# Shaping a minibinder against cellulose synthase

The binder covers a patch of cellulose synthase from Burkholderiales where two helical stretches lie beside a set of strands. The surface mixes aliphatic and aromatic side chains with histidines and a few charges. Every structure here is computed and every binding outcome is a prediction drawn from it, with nothing measured.

The target sequence, possibly one domain of the protein: MLSLRETIVDPTTLEYLGSRLASRQWTGFLGALAREFSDQLPEADLRALMHRVGARFASESALADCQSLDDVQFAMSKIWMAQDWGWVTVHEHDDSLHISHHCSPLSATFGQQASPWMAAFLEGAYQRWFEQLGAGKSLSVKQAGEPDAVGCVEFRLGR

The starting minibinder, 82 residues long: GVEEIIEVLEELLEFAEEKGDERGVYNVLQAIAYYRRHGDESEEQIEEAFFAAEVMYFILAEEYPEDAEELEEIYEKLLALR

In silico complex, binder last:
């Protein structure tokens, strides 16, 4: 138990494993594309584009009928894990939902510079999915904070 | 609590390692690393760790249907922590 913890927590090992899962056909190209976009375009425009890309992704990966938040986070997590994009938990708070995306490949694939605006892809996907599940038009999903080094990022669905 | 859930994740890790499933190893290792570093005794963190282990179980069970009995034994340990 303790030896696995010591071995497993090594950040260099996690970075190596993550780099091997990403397709070599695409990682160099996607990294270069992300850096060029970061250098040439305003962040607000990049976030708006990624939000639309995320909404398209969610439309193409529509959720089945869900009866509970447990159903929702399972259905979304199944889609993400099938593509090595981590998983998601959803928690109800006062007047909002907290959506925690865990271990996305944002930084590993697109780089630290692009990770903040690439996160809008997730924002758009979650917005579209919750609209599919019946969220009112006055509710929106908004990123809460920056993605961390391991690709975790928080969102809130609320007014 | 979170420590016992991490023990379940470690069993899933051993399963993924035995299968040579680099993808499964990576995903389970990420969860273990996260909850060791960020896990606490709060109900929210325990619930999140439980859910992470449940998702990892589900994904592995779909990938390796021939090993369902072994994976179900691990899942029963997780359910016992509820």
């Amino acid at each position: 138990m303790l030896s696995l913890r010591e071995t497993i927590v090594d950040p260099t090992t996690l970075e190596y494993l993550g780099s091997r899962l990403a397709s070599r056909q695409w990682t160099g190209f996607l990294g270069a594309l992300a850096r060029e976009f970061s250098d040439q375009l305003p962040e607000a425009d990049l976030r708006a584009l990624m939000h639309r890309v995320g909404a398209r992704f969610a439309s193409e990966s529509a959720l089945a009928d869900c009866q509970s938040l447990d159903d929702v986070q399972f259905a979304m997590s199944k889609i993400w894990m099938a593509q090595d994009w981590g998983w998601v938990t959803v928690h109800e708070h006062d007047d909002s939902l907290h959506i925690s995306h865990h271990c996305s490949p944002l930084s590993a694939t697109f780089g630290q510079q692009a990770s903040p605006w690439m996160a809008a892809f997730l924002e758009g996907a979650y917005q579209r999915w919750f609209e599919q599940l019946g969220a009112g038009k006055s509710l929106s999903v908004k990123q809460a904070g920056e993605p961390d080094a391991v690709g975790c990022v928080e969102f809130r669905l609320g007014r | 609590g979170v420590e016992e859930i991490i023990e379940v994740l470690e069993e899933l890790l051993e399963f993924a390692e035995e299968k040579g499933d680099e993808r499964g190893v990576y995903n389970v290792l990420q969860a273990i690393a996260y909850y060791r570093r960020h896990g606490d005794e709060s109900e929210e963190q325990i619930e999140e760790a439980f859910f992470a282990a449940e998702v990892m179980y589900f994904i592995l069970a779909e990938e390796y249907p021939e090993d369902a009995e072994e994976l179900e034994e691990i899942y029963e340990k997780l359910l016992a922590l509820r």

Initially, the binder's second helix runs past target V9, L17, L21 and W87, while its third lies against target F74, S77, M81, T89 and H91. Each design adds mutations to the parent, meaning the best design so far.

## Design 1: R23G, Y34R, E44K

Per the model, these mutations probably do not alter affinity, so the parent stays. Binder G23 gives up a salt bridge to target D84, R34 keeps target C152 but loses H102, and K44 leaves target H91. None of the lost contacts seems essential here.

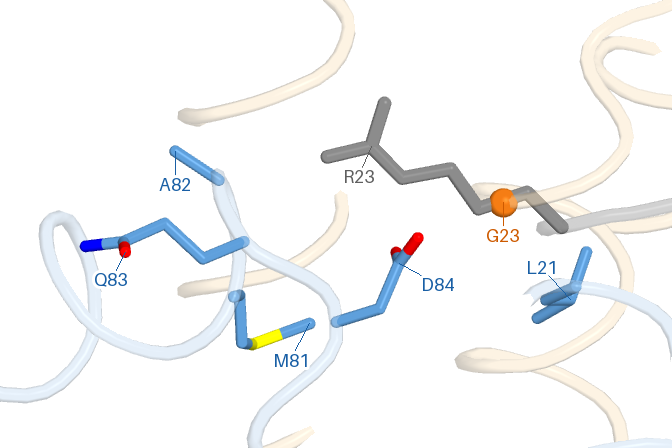
R23G beside target L21 and D84, with the old side chain gray, the new one orange and target residues blue. These views use one predicted model apiece and draw its polar contacts as dashes; the text counts only contacts that most of the models share.

## Design 2: L13T, A31M, M56L

Predicted binding after these mutations moves neither up nor down. Binder M31 reaches target M81 as well as W87, while L56 loses W87 and only grazes M81. Binder T13 lets go of target I8. One methionine may be standing in for the other, and the parent is retained.

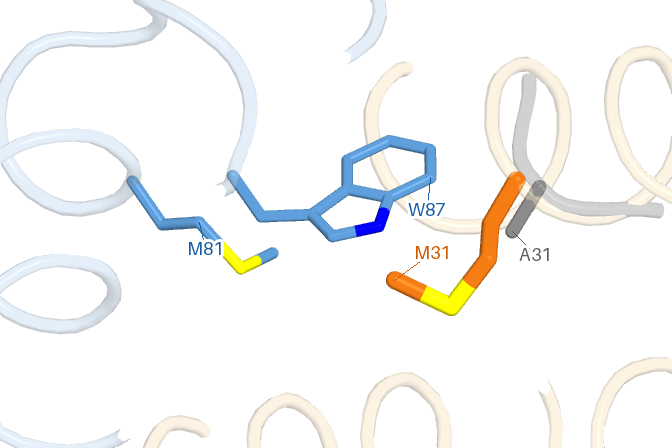
A31M with target M81 and W87.

## Design 3: E44I, F58E

The modelled interaction of this variant keeps the strength of the parent, which remains in place. Binder I44 only brushes target H91, and E58 rests against target F74 as the phenylalanine did. That contact apparently does not need an aromatic ring.

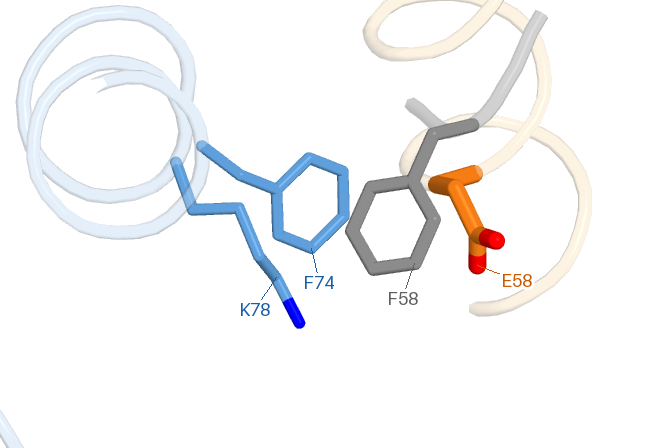
F58E with target F74 and K78.

## Design 4: E10Y, F58Y

This pair is expected to leave affinity about the same and is not kept. On the binder's first helix, Y10 settles against target R5 and E7 gains a salt bridge to it, while Y58 still meets target F74. Extra contacts need not bring a predicted gain.

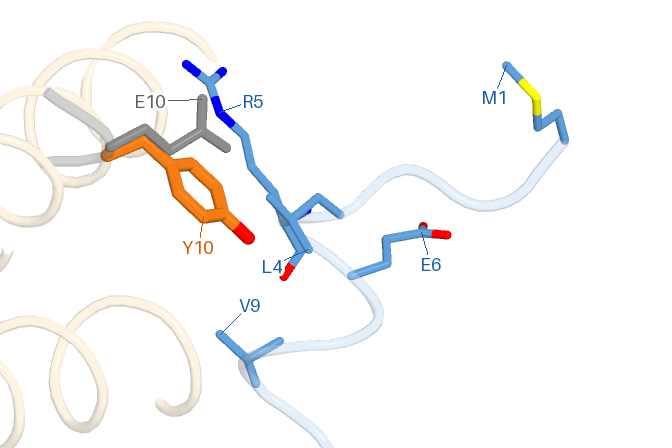
E10Y near target R5, E6 and V9.

## Design 5: Q30I, I59M

Per the model, binding after these mutations moves downward, and both are dropped. In the parent, binder Q30 touches target C103, and I59 lies against target K78 and M81. The variant cannot be placed reliably on the target, so its contacts offer no explanation.

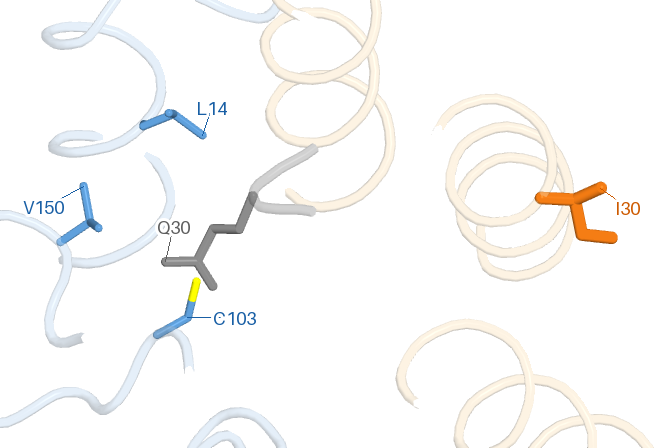
Q30I laid onto the parent's pose, near target L14, C103 and V150.

## Design 6: N27K, V55L

The predicted interaction of this variant gains a great deal of strength, and it becomes the parent. Binder K27 keeps the asparagine's contact with target M81 and adds a hydrogen bond to its backbone. Where binder V55 touched only target S77, L55 also reaches F74, M81 and W87.

Leucine extends one carbon farther than valine and plausibly fills a hydrophobic hollow, while the long lysine can reach a backbone carbonyl. Because they arrive together, neither gets sole credit.

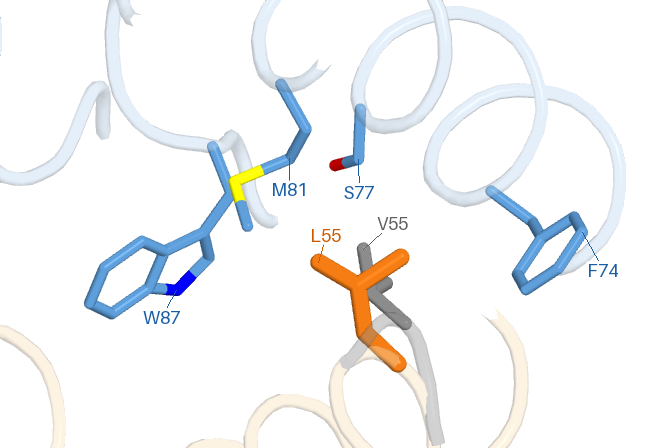
V55L among target F74, S77, M81 and W87.

## Design 7: R36F, E48L

Per the model, these mutations probably lower affinity sharply, so the parent stands. Binder F36 trades a hydrogen bond to the backbone of target T7 for contact with R5 and V9. Binder L48 still touches target T89 but cannot make glutamate's hydrogen bonds to T89 and H91. Leaving those polar strand residues without a partner is a plausible cost.

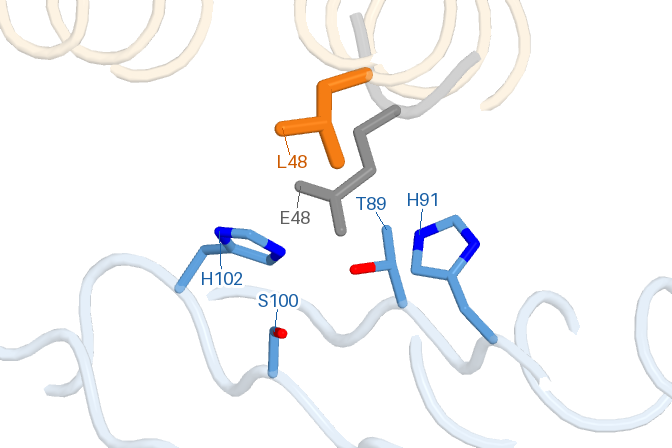
E48L facing target T89, H91 and H102.

## Design 8: R36N, K77R

Computed binding holds level after these mutations, and neither is adopted. Binder N36 loses the backbone bond to target T7, and binder position 77, on the fourth helix, makes no lasting contact either way. The T7 bond looks dispensable, which points to E48L or the added phenylalanine in design 7.

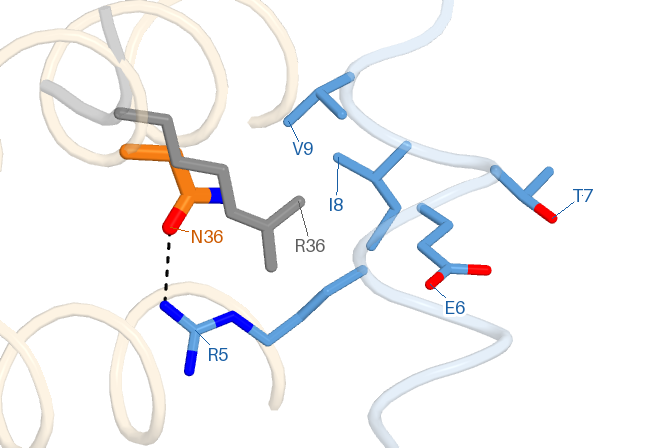
R36N beside target T7, I8 and V9.

## Design 9: F51E, F58H

The modelled interaction of this variant is far weaker than the parent's, and it is discarded. Binder F51 spans target Q73, F74, S77 and T89, whereas E51 turns to hydrogen-bond with H91, and binder E48 loses its own bond there. Binder H58 stays on target F74. Since position 58 has tolerated other changes, losing the ring at 51 is the likelier cause.

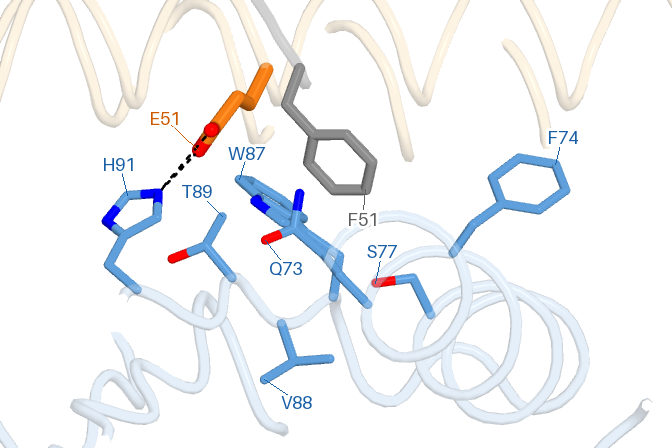
F51E among target Q73, F74, S77, T89 and H91.

## Design 10: Q30F, R36V, A52W

These mutations are predicted to lower affinity greatly and are set aside. In the parent, binder Q30 sits against target C103, R36 bonds to target T7, and little A52 meets target W87. Large rings at 30 and 52 may crowd the interface, but without a trustworthy model of the complex that remains a guess.

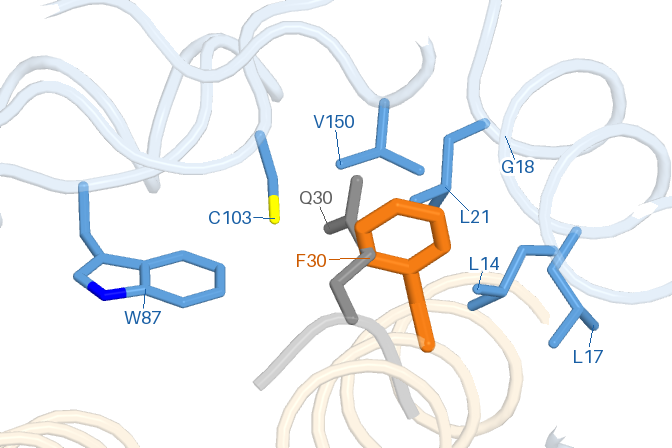
Q30F near target L14, L17, W87 and C103.

## Design 11: A33Y, L55A

Per the model, binding after this pair falls steeply, leaving the parent unchanged. Binder A55 retains target M81 but loses F74, S77 and W87, and binder K27 loses its backbone hydrogen bond. This fits the idea that leucine fills a hollow. Binder Y33, which meets target P11 and L14 instead of V9, may also contribute.

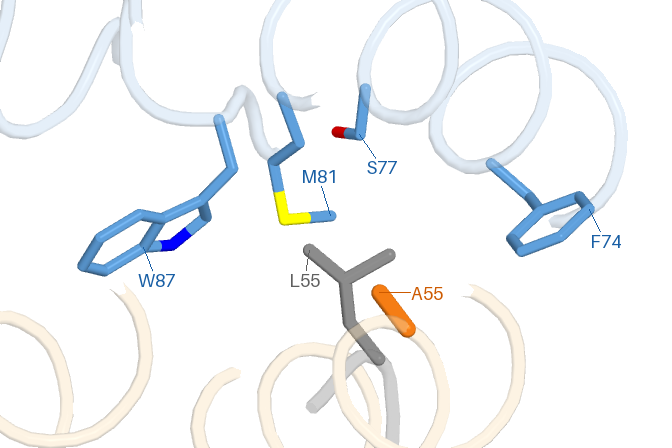
L55A among target F74, S77, M81 and W87.

## Design 12: H38R, E44I, F58E

This variant's predicted interaction matches the parent's and does not displace it. Binder E58 keeps contact with target F74 and forms a salt bridge to K78. Binder I44 only skims target H91, and position 38 stays out of regular contact. An exposed salt bridge competes with water, which may limit its value.

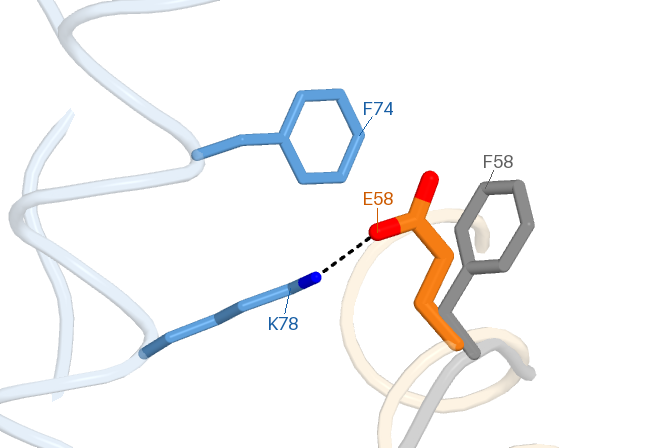
F58E alongside target F74 and K78.

## Design 13: Y26F, Y34F

Per the model, removing these two hydroxyl groups probably does not alter affinity, and the parent stays. Binder F26 loses target L14 but still covers L17, G18 and L21, while F34 keeps target H102 and C152. The rings seem sufficient in this setting.

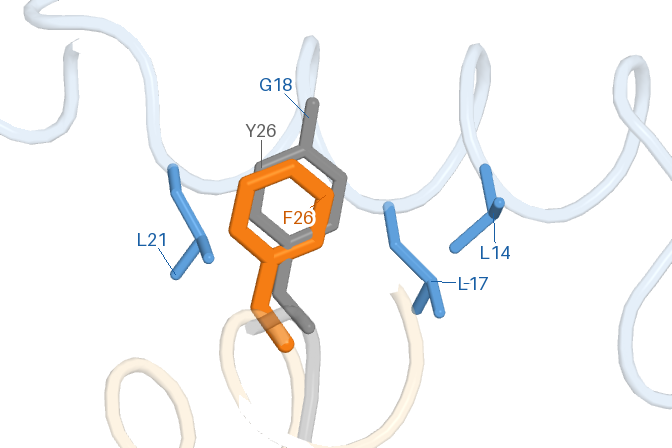
Y26F against target L14, L17, G18 and L21.

## Design 14: E14S, E44Q

Expected binding after these mutations neither rises nor falls, so they are not carried forward. Binder S14 replaces a salt bridge to target R5 with a hydrogen bond, and Q44 still leans on target H91. Neither negative charge appears necessary.

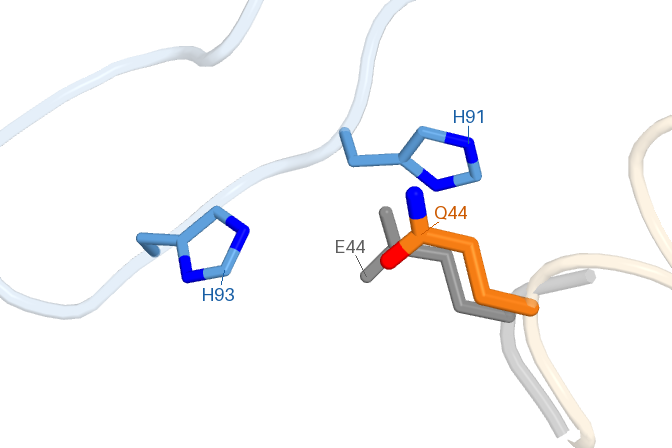
E44Q beside target H91 and H93.

## Design 15: R36Y, F51L

The computed interaction of this variant loses much of its strength, and the parent holds. Binder Y36 lies on target R5 and V9, while L51 makes only glancing contact with target Q73 and H91. Hydrophobicity alone seems a poor substitute for phenylalanine's broad face, although an aromatic residue at 36 is again a possible culprit.

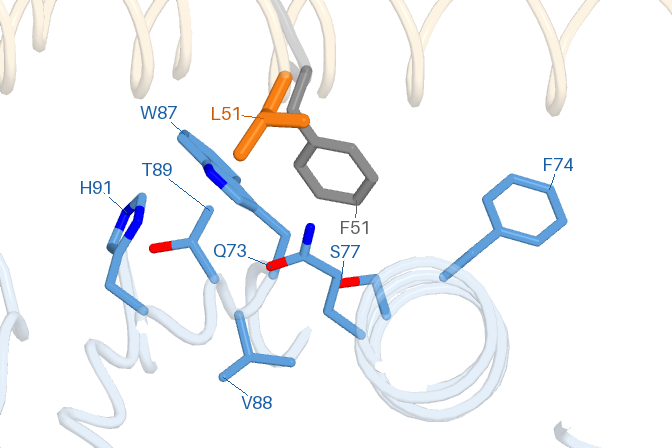
F51L among target Q73, F74, S77 and T89.

## Design 16: Y26L, E44I, F58E

Per the model, these mutations probably boost affinity, and all three pass into the new parent. Binder L26 touches target R20 and L21, giving up tyrosine's contacts with L14, L17 and G18. Its neighbours take over: binder L29 meets target L17, A33 meets target L14, and R23 hydrogen-bonds to the backbone of target L21. Binder I44 rests on target H91, and E58 pairs with target K78.

E44I and F58E bring no predicted gain in designs 3 and 12, which suggests that Y26L makes the difference, perhaps by letting the second helix reseat. It is never tried alone, so it may depend on the other two.

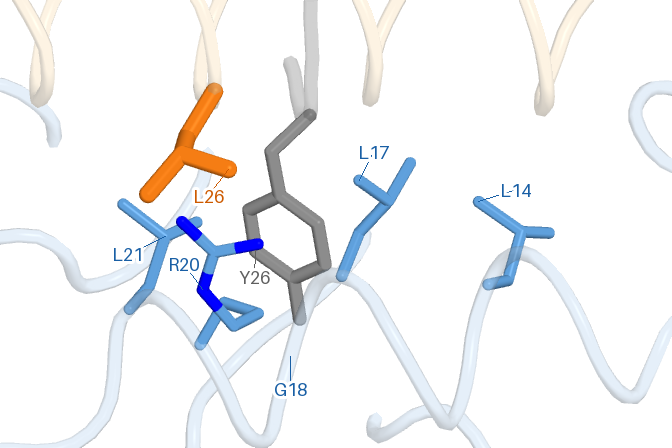
Y26L beside target L14, L17, G18, R20 and L21.

## Design 17: K27F, F51N

Predicted binding after these mutations drops far below the parent's, and they are rejected. Binder F27 touches target L21 and M81 but cannot supply lysine's hydrogen bond to the M81 backbone or its salt bridge to target D84. Binder N51 keeps only target Q73, losing F74, S77 and T89. Either loss could explain the fall.

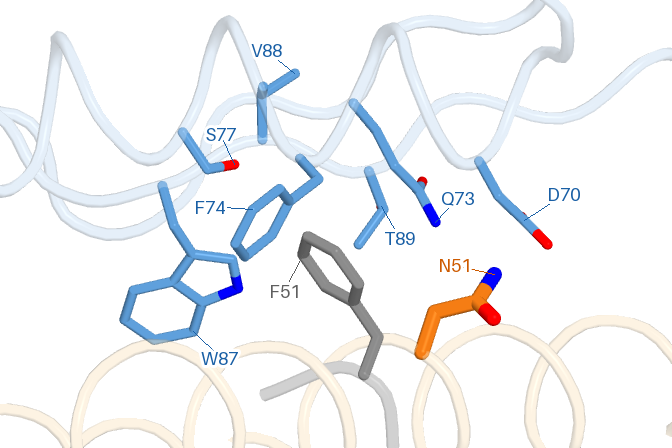
F51N among target Q73, F74, S77 and T89.

## What this target wants from a binder

Design 16 is the best overall and is predicted to bind far better than the start. It carries Y26L, N27K, E44I, V55L and F58E.

Its sequence: GVEEIIEVLEELLEFAEEKGDERGVLKVLQAIAYYRRHGDESEIQIEEAFFAAELMYEILAEEYPEDAEELEEIYEKLLALR

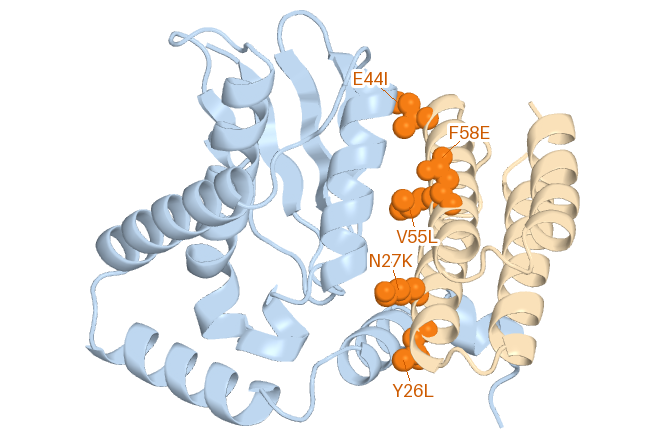
The final complex, with the target pale blue, the binder pale orange and side chains that differ from the start as orange spheres.

The predictions favor a hydrophobic centre on the binder's third helix: phenylalanine at 51 across target Q73, F74, S77 and T89, and leucine at 55 against target F74, S77 and W87. Every design that replaces F51 or L55 fares far worse, though each carries another mutation too.

Around that centre they favor well-placed polar groups, with binder K27 reaching target D84 and the M81 backbone, and binder E48 bonding to target T89 and H91. Leucine at binder position 26 suits the target helix around L21, at least alongside binder I44 and E58. Binder positions 34, 44 and 58 accept varied side chains.

The changes to avoid are shrinking binder residues 51 or 55 and swapping the polar groups at 27 or 48 for hydrophobic ones. Hydrophobic replacements at 30 or 36 and large rings at 33 or 52 also deserve caution, since they appear only in designs predicted to bind less well, with their individual effects unresolved.